Biochemist: The target is the carrier domain of the nonribosomal peptide synthetase agiA from Aspergillus flavus.

Target sequence: GPESPTEIMLRQSCAQLFKVNEDIISLDKSFISSGGDSLLALQLNARLREKGLKCTPRDIVEAQSLAELATILNTSY

Starting antibody Fv, numbered sequentially along each chain: VH: QITLKESGPTLVKPTQTLTLTCTVSGFSLTSYHVHWIRQPPGKALEWLGVIFSDGGTYYNAAFMSRLTITKDNSKNQVVLTMNNMDPVDTATYYCARSSSEGKALDYWGQGTLVTVSS VL: DIQMTQSPSSLSASVGDRVTITCKASQDIEEYLAWYQQKPGKAPKLLIYDASNRFTGVPDRFSGSGYGTDFTFTISSLQPEDIATYFCQQTYMVEGTFGQGTKLEIK

Predicted starting complex, target first:
């Protein structure tokens, strides 16, 4: 199905952070399995906060997939 | 009633591999994360790593070369394996759970003391 | 790595006293701090999460506050059963580091 605005933004943000093309980022994979670590989670969290989305670096590491993280971000507030 | 209980050997020789099993009850390993923490006698708690509800793992960088955490959801067991044990690894080892809400370690096992000596 | 520094290392107080323990983080962890009680020979028990929320069944005399790097844990009226070591833990990062602990004794 179509990606949500949050999913699109997450893919873009991860691609920028990892310095790769957006097409490489799979929403079905976790942040860690996509190449992330705790330091990169801190950096992603800062970018999300700049866009008004609240979570923690730990939320980012713990989410089963970037799609699940998008769901967490949509219910956060 | 939520419980976690650590089991395994209490005496290990230097260089040997430690294997500890955490048996859980009252919750599903597919819904909660399980952490391993240790406490050397008289010292602070030291976080070792976590296995997430989905099976992913994350380890303390200081231990990641010799630490493995696995689980069997159907047996309600989480297993810690730590290679190349040294006397400085003597500690009480705990398993504890967390969830996405609150993130704190809300229920702990009673711990098992592991002594590493000749 | 986020270091958690507790003070004091040990403390002696009388039944009924107000007790305060502090925990300082080496970087901003927002409200993501937990407090635990560990009685001799026992596993830690969770008291406070997210800086100020009491865990289920925890008596009102236990409270926490703070945001950012400076956190406070308070026992409003010390009871004999509160003899323990108290630990903070940051829960901001997945590798949740603990403070070194504060040993509380009754005079």
């Amino acid at each position: 199905g179509p990606e949500s605005p949050t999913e699109i933004m997450l893919r873009q943000s991860c691609a920028q952070l990892f310095k790769v093309n957006e097409d490489i980022i799979s929403l079905d994979k976790s942040f860690i399995s996509s190449g992330g670590d705790s330091l990169l989670a801190l950096q992603l969290n800062a970018r999300l906060r700049e866009k008004g989305l609240k979570c923690t670096p730990r939320d980012i590491v713990e989410a089963q997939s970037l799609a699940e993280l998008a769901t967490i971000l949509n219910t956060s507030y | 009633q939520i419980t976690l209980k650590e089991s395994g050997p209490t005496l290990v020789k230097p260089t040997q591999t430690l294997t500890l099993t955490c048996t859980v009850s009252g919750f599903s390993l597919t819904s909660y994360h399980v952490h391993w923490i240790r406490q050397p006698p008289g010292k602070a708690l030291e976080w070792l790593g976590v296995i997430f509800s989905d099976g992913g793992t994350y380890y303390n960088a200081a231990f990641m070369s010799r630490l493995t955490i696995t689980k069997d959801n159907s047996k309600n067991q989480v297993v810690l394996t730590m290679n190349n044990m040294d006397p400085v690894d003597t500690a009480t080892y705990y398993c504890a759970r967390s969830s996405s809400e609150g993130k704190a370690l809300d229920y702990w096992g009673q711990g098992t003391l592991v002594t590493v000596s000749s | 790595d986020i270091q958690m520094t507790q003070s004091p290392s040990s403390l002696s107080a009388s039944v009924g006293d107000r007790v305060t323990i502090t925990c300082k983080a080496s970087q901003d962890i927002e409200e993501y701090l937990a407090w635990y009680q560990q009685k001799p020979g026992k596993a830690p028990k969770l008291l406070i999460y997210d800086a100020s929320n009491r865990f289920t069944g925890v008596p009102d005399r236990f409270s926490g506050s703070g945001y950012g790097t400076d956190f406070t844990f308070t026992i409003s009226s010390l009871q004999p059963e509160d003899i323990a070591t108290y630990f903070c833990q940051q829960t901001y990062m997945v590798e949740g580091t603990f403070g070194q602990g504060t040993k509380l004794e009754i005079k």

Structural biologist: The structures and binding outcomes here are all computed predictions, and none is a measurement.

Biochemist: What does light-chain Y92H, in CDR-L3, do?

Structural biologist: It is predicted to impair binding severely. Light-chain Tyr92 lies against target Thr56 and Pro57, and its backbone hydrogen-bonds to the backbone of target Arg58. With histidine, the antibody cannot be placed reliably on the target. Histidine has the same backbone groups, so the smaller, more polar ring is the likely problem. The starting sequence remains the working design.

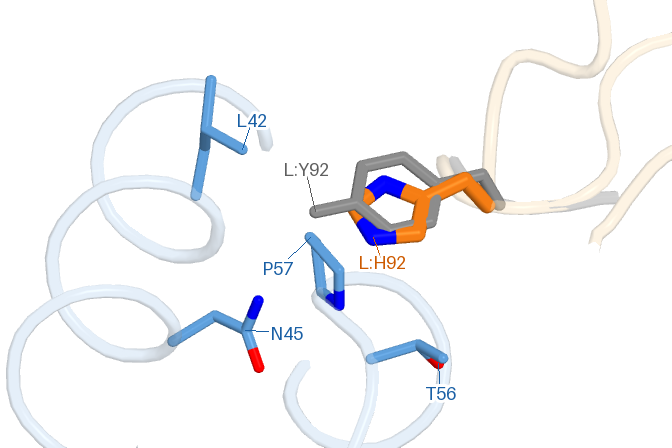
Light-chain Y92H is shown near target Leu42, Asn45, Thr56 and Pro57, with the old side chain gray, the new one orange and target residues blue. Each close-up shows one of several predicted models, with close polar atoms joined by dashes; the text goes by what most predictions agree on, which may be fewer bonds.

Biochemist: And heavy-chain Y58S, in CDR-H2?

Structural biologist: This mutant is also predicted to impair binding greatly. Heavy-chain Tyr58 rests on target Ile32 and Ser38, both in helices, and hydrogen-bonds to the Ser38 backbone. Serine keeps a hydroxyl but probably cannot reach that far or replace the ring's surface. No dependable model of the complex emerges.

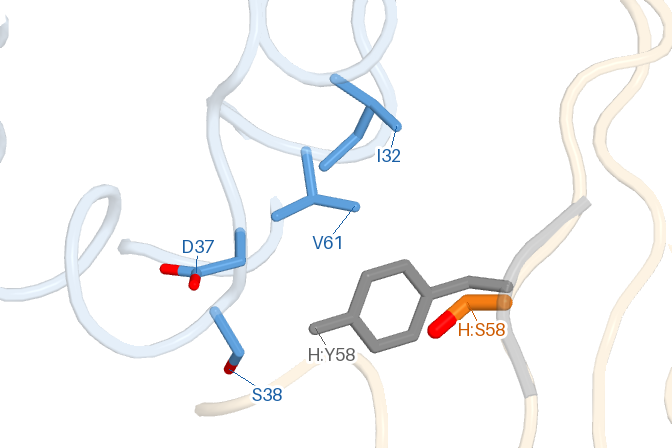
Heavy-chain Y58S is overlaid on the working design's pose beside target Ile32, Asp37, Ser38 and Val61.

Biochemist: What about heavy-chain Y58H + light-chain V94S?

Structural biologist: Together they are predicted to impair binding sharply, leaving the bound arrangement uncertain. Histidine keeps a ring at heavy-chain position 58 but lacks tyrosine's reach. In CDR-L3, serine removes the hydrophobic side chain that light-chain Val94 sets against target Val61. Either loss could matter, and this mutant cannot separate them.

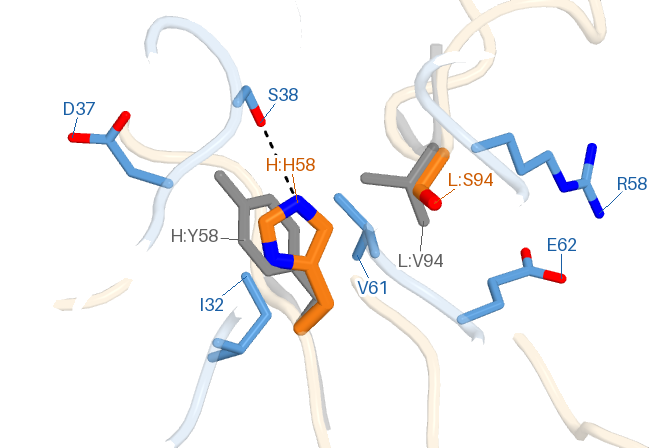
Heavy-chain Y58H + light-chain V94S appears with target Ile32, Ser38, Arg58, Val61 and Glu62.

Biochemist: How does light-chain T91Y + Y92M fare?

Structural biologist: The pair is predicted to impair binding by a wide margin. Light-chain Thr91 only grazes target Arg58, and a tyrosine there may be too bulky. Next door, flexible methionine replaces the flat ring covering target Thr56 and Pro57. The mutant has no trustworthy bound structure, so both explanations are tentative.

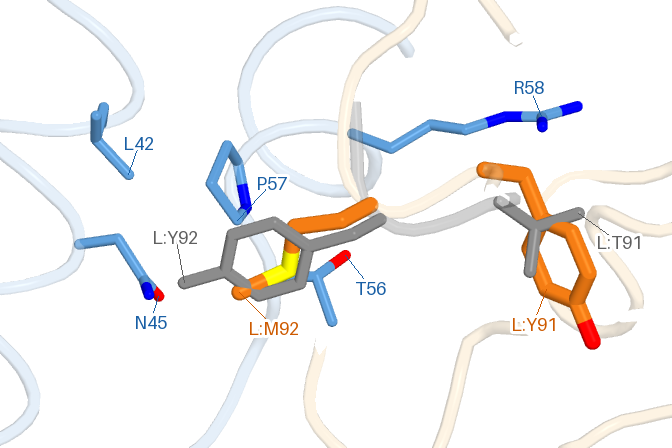
Light-chain T91Y + Y92M is superimposed on the working design's pose near target Thr56, Pro57 and Arg58.

Biochemist: What happens with light-chain Q27W + N53T?

Structural biologist: These mutations are predicted to improve binding, and both enter the working design. In CDR-L1, light-chain Gln27 hardly reaches target Leu42, whereas tryptophan settles against it. A broad aromatic ring suits that hydrophobic helix residue. Light-chain position 53, in CDR-L2, makes no lasting target contact before or after. Tryptophan is therefore the likelier contributor, though the pair does not isolate it.

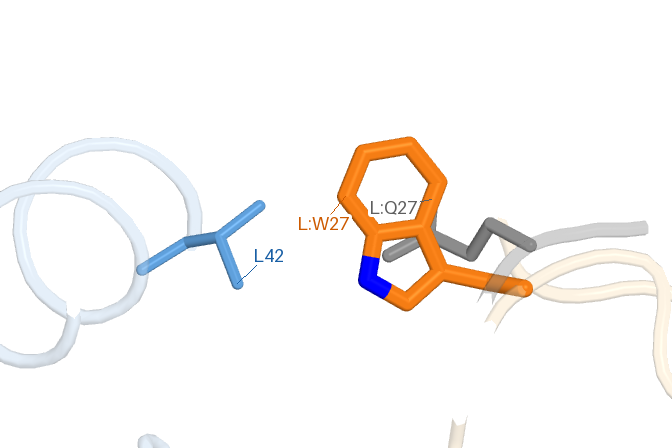
Light-chain Q27W is shown beside target Leu42.

Biochemist: And heavy-chain K103Y, in CDR-H3?

Structural biologist: Relative to the new working design, it is predicted to impair binding severely. Heavy-chain Lys103 lies along target Arg58, hydrogen-bonds to it through the lysine backbone, and forms a salt bridge with target Asp59. Tyrosine yields no reliable complex, plausibly because a neutral ring cannot supply the positive charge that complements the aspartate.

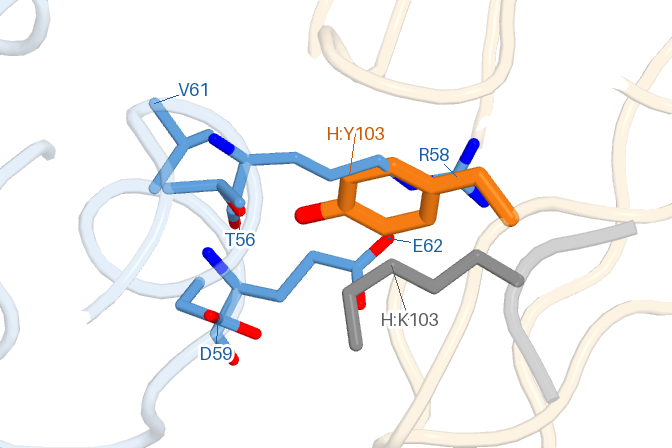
Heavy-chain K103Y is overlaid on the working design's pose among target Thr56, Arg58, Asp59, Val61 and Glu62.

Biochemist: What does light-chain Y32N do in CDR-L1?

Structural biologist: It is predicted to impair binding, though less drastically than the previous mutant. Light-chain Tyr32 leans on Thr56 in a target loop, and the shorter asparagine only brushes that residue. The ring seems to provide useful reach and packing surface, so tyrosine stays.

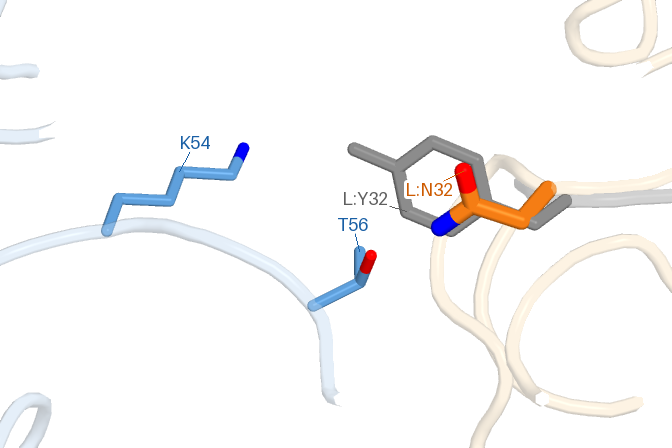
Light-chain Y32N appears next to target Lys54 and Thr56.

Biochemist: How about light-chain E95D, in CDR-L3?

Structural biologist: That mutation is predicted to impair binding greatly. Light-chain Glu95 hydrogen-bonds to target Ser38, while aspartate loses the bond and scarcely touches the serine. The charge is unchanged, which suggests that glutamate's extra methylene is needed to bring the carboxylate within range.

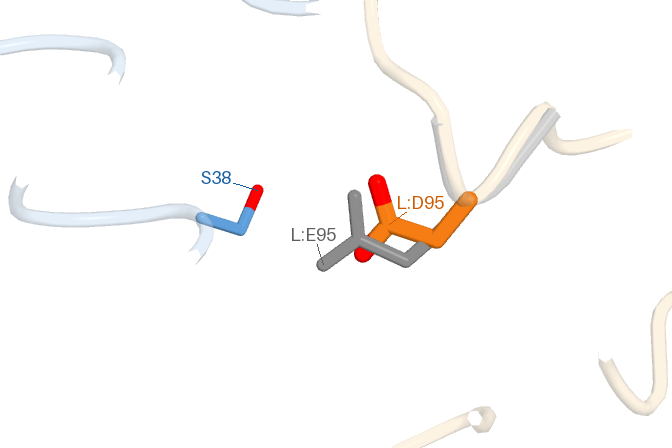
Light-chain E95D is drawn with target Ser38.

Biochemist: What is the result for light-chain Y92R?

Structural biologist: Arginine is predicted to impair binding sharply. In the working design, light-chain Tyr92 hydrogen-bonds to target Asn45 as well as contacting Thr56, Pro57 and Arg58. The mutant has no well-defined placement. A positive charge near target Arg49 and Arg58 may be unwelcome, but histidine also fares poorly, so losing tyrosine's particular shape is the simpler inference.

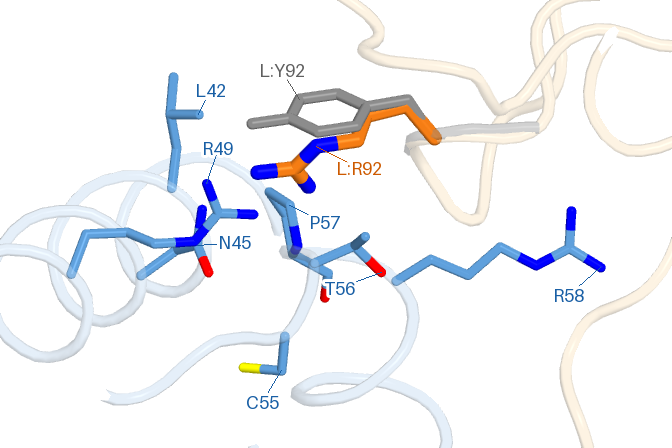
Light-chain Y92R is superimposed on the working design's pose near target Asn45, Arg49, Thr56, Pro57 and Arg58.

Biochemist: And light-chain E95A?

Structural biologist: It is predicted to impair binding severely, with no convincing bound arrangement. Alanine's side chain cannot hydrogen-bond to target Ser38. Taken with the aspartate mutant, this suggests that the position needs both a hydrogen-bonding group and the length to deliver it.

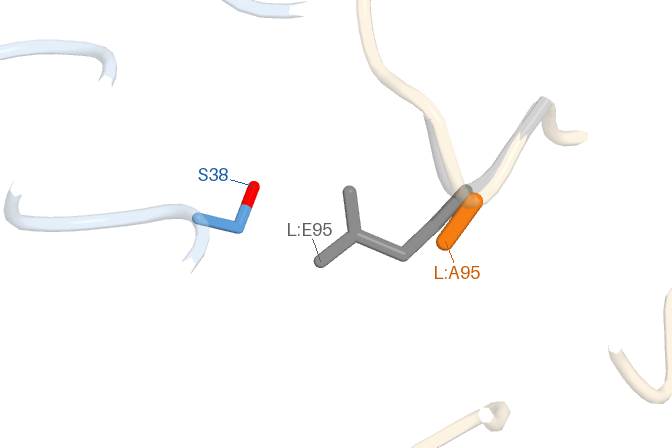
Light-chain E95A is laid over the working design's pose beside target Ser38.

Biochemist: What comes of heavy-chain Y58T + light-chain Y32N?

Structural biologist: The combination is predicted to impair binding greatly. It removes one ring from target Ile32 and Ser38 and another from target Thr56, and the modelled complex becomes unreliable. Light-chain Y32N alone costs less, so threonine probably adds to the damage, consistent with the serine result at heavy-chain position 58.

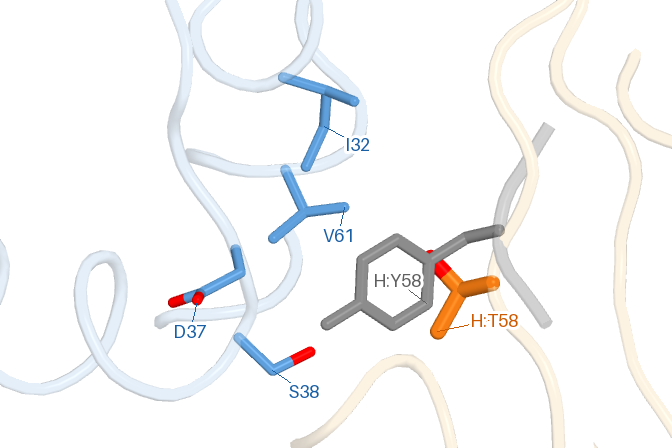
Heavy-chain Y58T is shown with target Ile32, Asp37, Ser38 and Val61.

Biochemist: How does light-chain E30M + E31V, in CDR-L1, compare?

Structural biologist: This pair is predicted to impair binding by a large margin. Light-chain Glu30 forms a salt bridge with Arg49 on a target helix. Light-chain Glu31 pairs with target Lys54 in the starting design but has no stable partner in the working design. With both acids made hydrophobic, the docking is uncertain. Losing the Arg49 bridge is a reasonable explanation, though neither mutation is assessed alone.

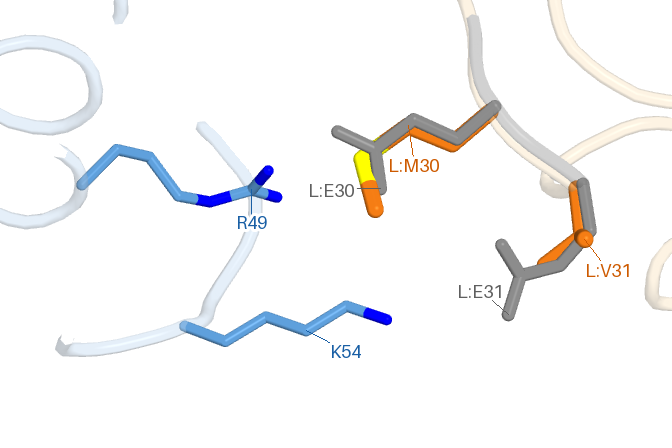
Light-chain E30M + E31V is overlaid on the working design's pose near target Arg49 and Lys54.

Biochemist: What about light-chain W27Q + V94T?

Structural biologist: Together these are predicted to impair binding severely. Restoring glutamine removes the tryptophan's contact with target Leu42, although light-chain Met93 now meets that leucine. Light-chain Thr94 still sits against target Val61 and adds a hydrogen bond to Glu62, while heavy-chain Ser98 loses its bond to target Arg58. The new contacts apparently do not offset the losses, and the blame cannot be assigned to one mutation.

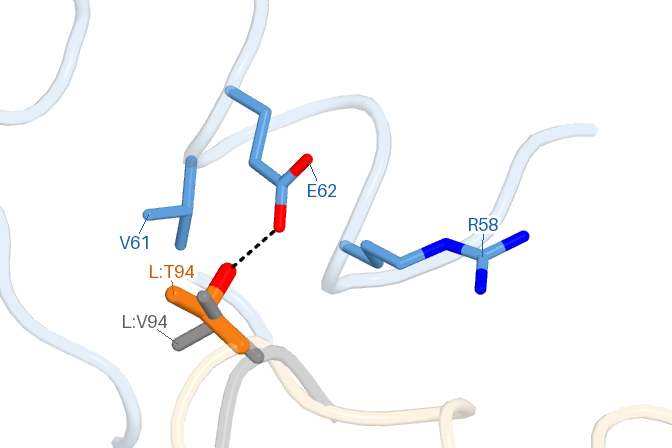
Light-chain V94T appears among target Arg58, Val61 and Glu62.

Biochemist: And light-chain M93H, in CDR-L3?

Structural biologist: Histidine there is predicted to impair binding sharply. Light-chain Met93 fits against target Ser38 and Pro57, and the mutant gives no credible complex. A flexible, nonpolar side chain may adapt to that space in a way that a rigid, polar ring cannot.

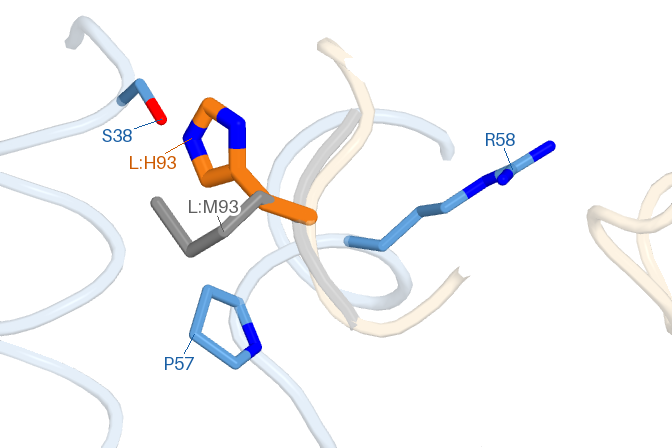
Light-chain M93H is superimposed on the working design's pose with target Ser38, Pro57 and Arg58.

Biochemist: What does heavy-chain G102Q do in CDR-H3?

Structural biologist: It is predicted to improve binding and joins the working design. Neither glycine nor glutamine contacts the target consistently, but neighboring heavy-chain Lys103 gains a salt bridge with target Glu62 alongside the one with Asp59. Replacing a flexible glycine may steady the loop and position the lysine, an indirect effect that the contacts alone cannot establish.

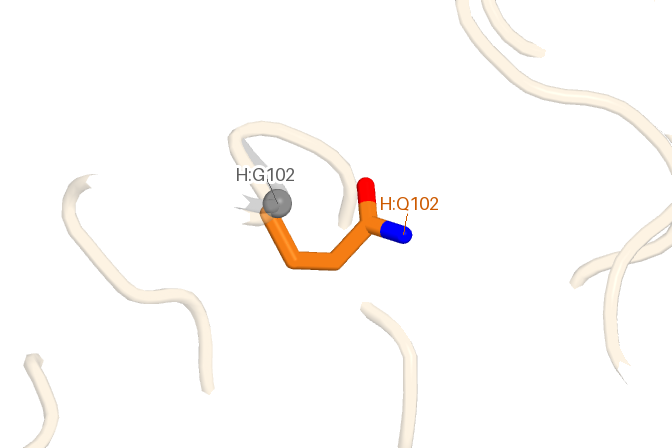
Heavy-chain G102Q is shown with no target residue close enough to draw.

Biochemist: How does heavy-chain H35D + K103Y turn out?

Structural biologist: The pair is predicted to impair binding greatly. Heavy-chain Tyr103 still lies against target Arg58 and hydrogen-bonds to Asp59, but the lysine's salt bridges and backbone hydrogen bond are gone. In CDR-H1, Asp35 loses the faint contact that His35 has with target Arg58. Elsewhere, heavy-chain His33 gains a hydrogen bond to target Glu62, and heavy-chain Tyr58 reaches target Val61. Since K103Y alone is very damaging in an earlier working design, the lost lysine probably explains much of this result.

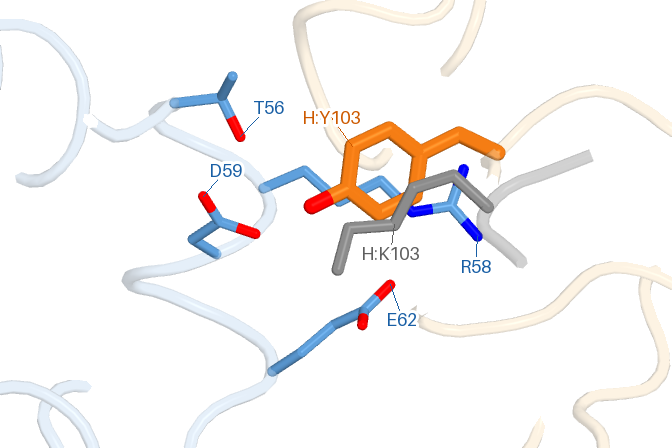
Heavy-chain K103Y is drawn beside target Thr56, Arg58, Asp59 and Glu62.

Biochemist: And heavy-chain D54G, in CDR-H2?

Structural biologist: This mutation is predicted to improve binding, and it is carried forward. Heavy-chain Asp54 rests against Gln64 in a target loop, whereas glycine makes only glancing contact. Meanwhile, heavy-chain Tyr58 gains packing against target Val61. Glycine may let CDR-H2 adjust, or removing a negative charge near an acidic stretch of the target may help. The contacts do not settle which.

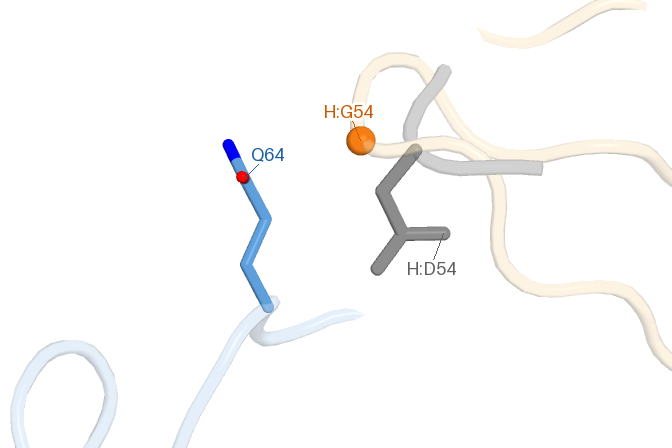
Heavy-chain D54G appears next to target Gln64.

Biochemist: Which design ranks best overall?

Structural biologist: The one carrying light-chain Q27W + N53T and heavy-chain G102Q + D54G. Together these are predicted to improve binding greatly over the start, and the interface is modelled with confidence.

Its sequence is: VH: QITLKESGPTLVKPTQTLTLTCTVSGFSLTSYHVHWIRQPPGKALEWLGVIFSGGGTYYNAAFMSRLTITKDNSKNQVVLTMNNMDPVDTATYYCARSSSEQKALDYWGQGTLVTVSS VL: DIQMTQSPSSLSASVGDRVTITCKASWDIEEYLAWYQQKPGKAPKLLIYDASTRFTGVPDRFSGSGYGTDFTFTISSLQPEDIATYFCQQTYMVEGTFGQGTKLEIK

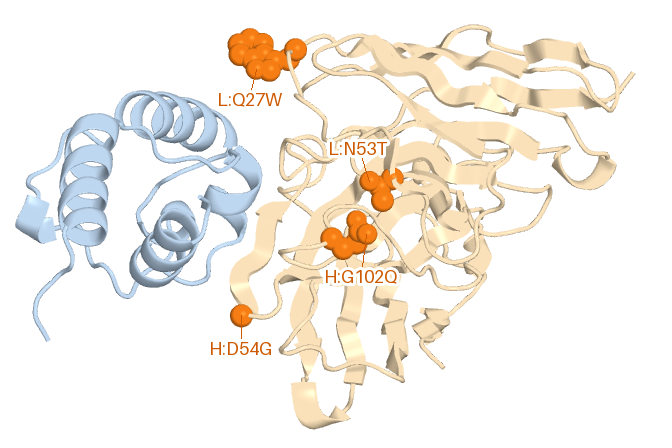
The whole final complex is shown with the target pale blue, the binder pale orange and side chains that differ from the start as orange spheres.

Biochemist: So what does this target want from a binder?

Structural biologist: The predictions favor packing and complementary charge around target Thr56 to Glu62. Tyrosines at light-chain positions 32 and 92 cover Thr56, with the latter also engaging Pro57 and the Arg58 backbone. Nonpolar light-chain Met93 meets target Pro57, while light-chain Val94 and heavy-chain Phe52 meet target Val61. Positively charged heavy-chain Lys103 pairs with target Asp59 and Glu62. Heavy-chain His33 and Ser98 hydrogen-bond to target Glu62 and Arg58 respectively, though they, like Phe52, are never varied.

Around target Ser38, the models prefer tyrosine at heavy-chain position 58 and glutamate's full length at light-chain position 95. With less certainty, because the evidence comes from paired mutations, they favor light-chain Trp27 against target Leu42 and light-chain Glu30 opposite target Arg49. Heavy-chain Gln102 and Gly54 appear to help indirectly.

The predictions argue against replacing the contacting tyrosines, shortening light-chain Glu95, making light-chain Met93 or Val94 more polar, or removing the charges that form salt bridges, even when a new hydrogen bond appears in exchange.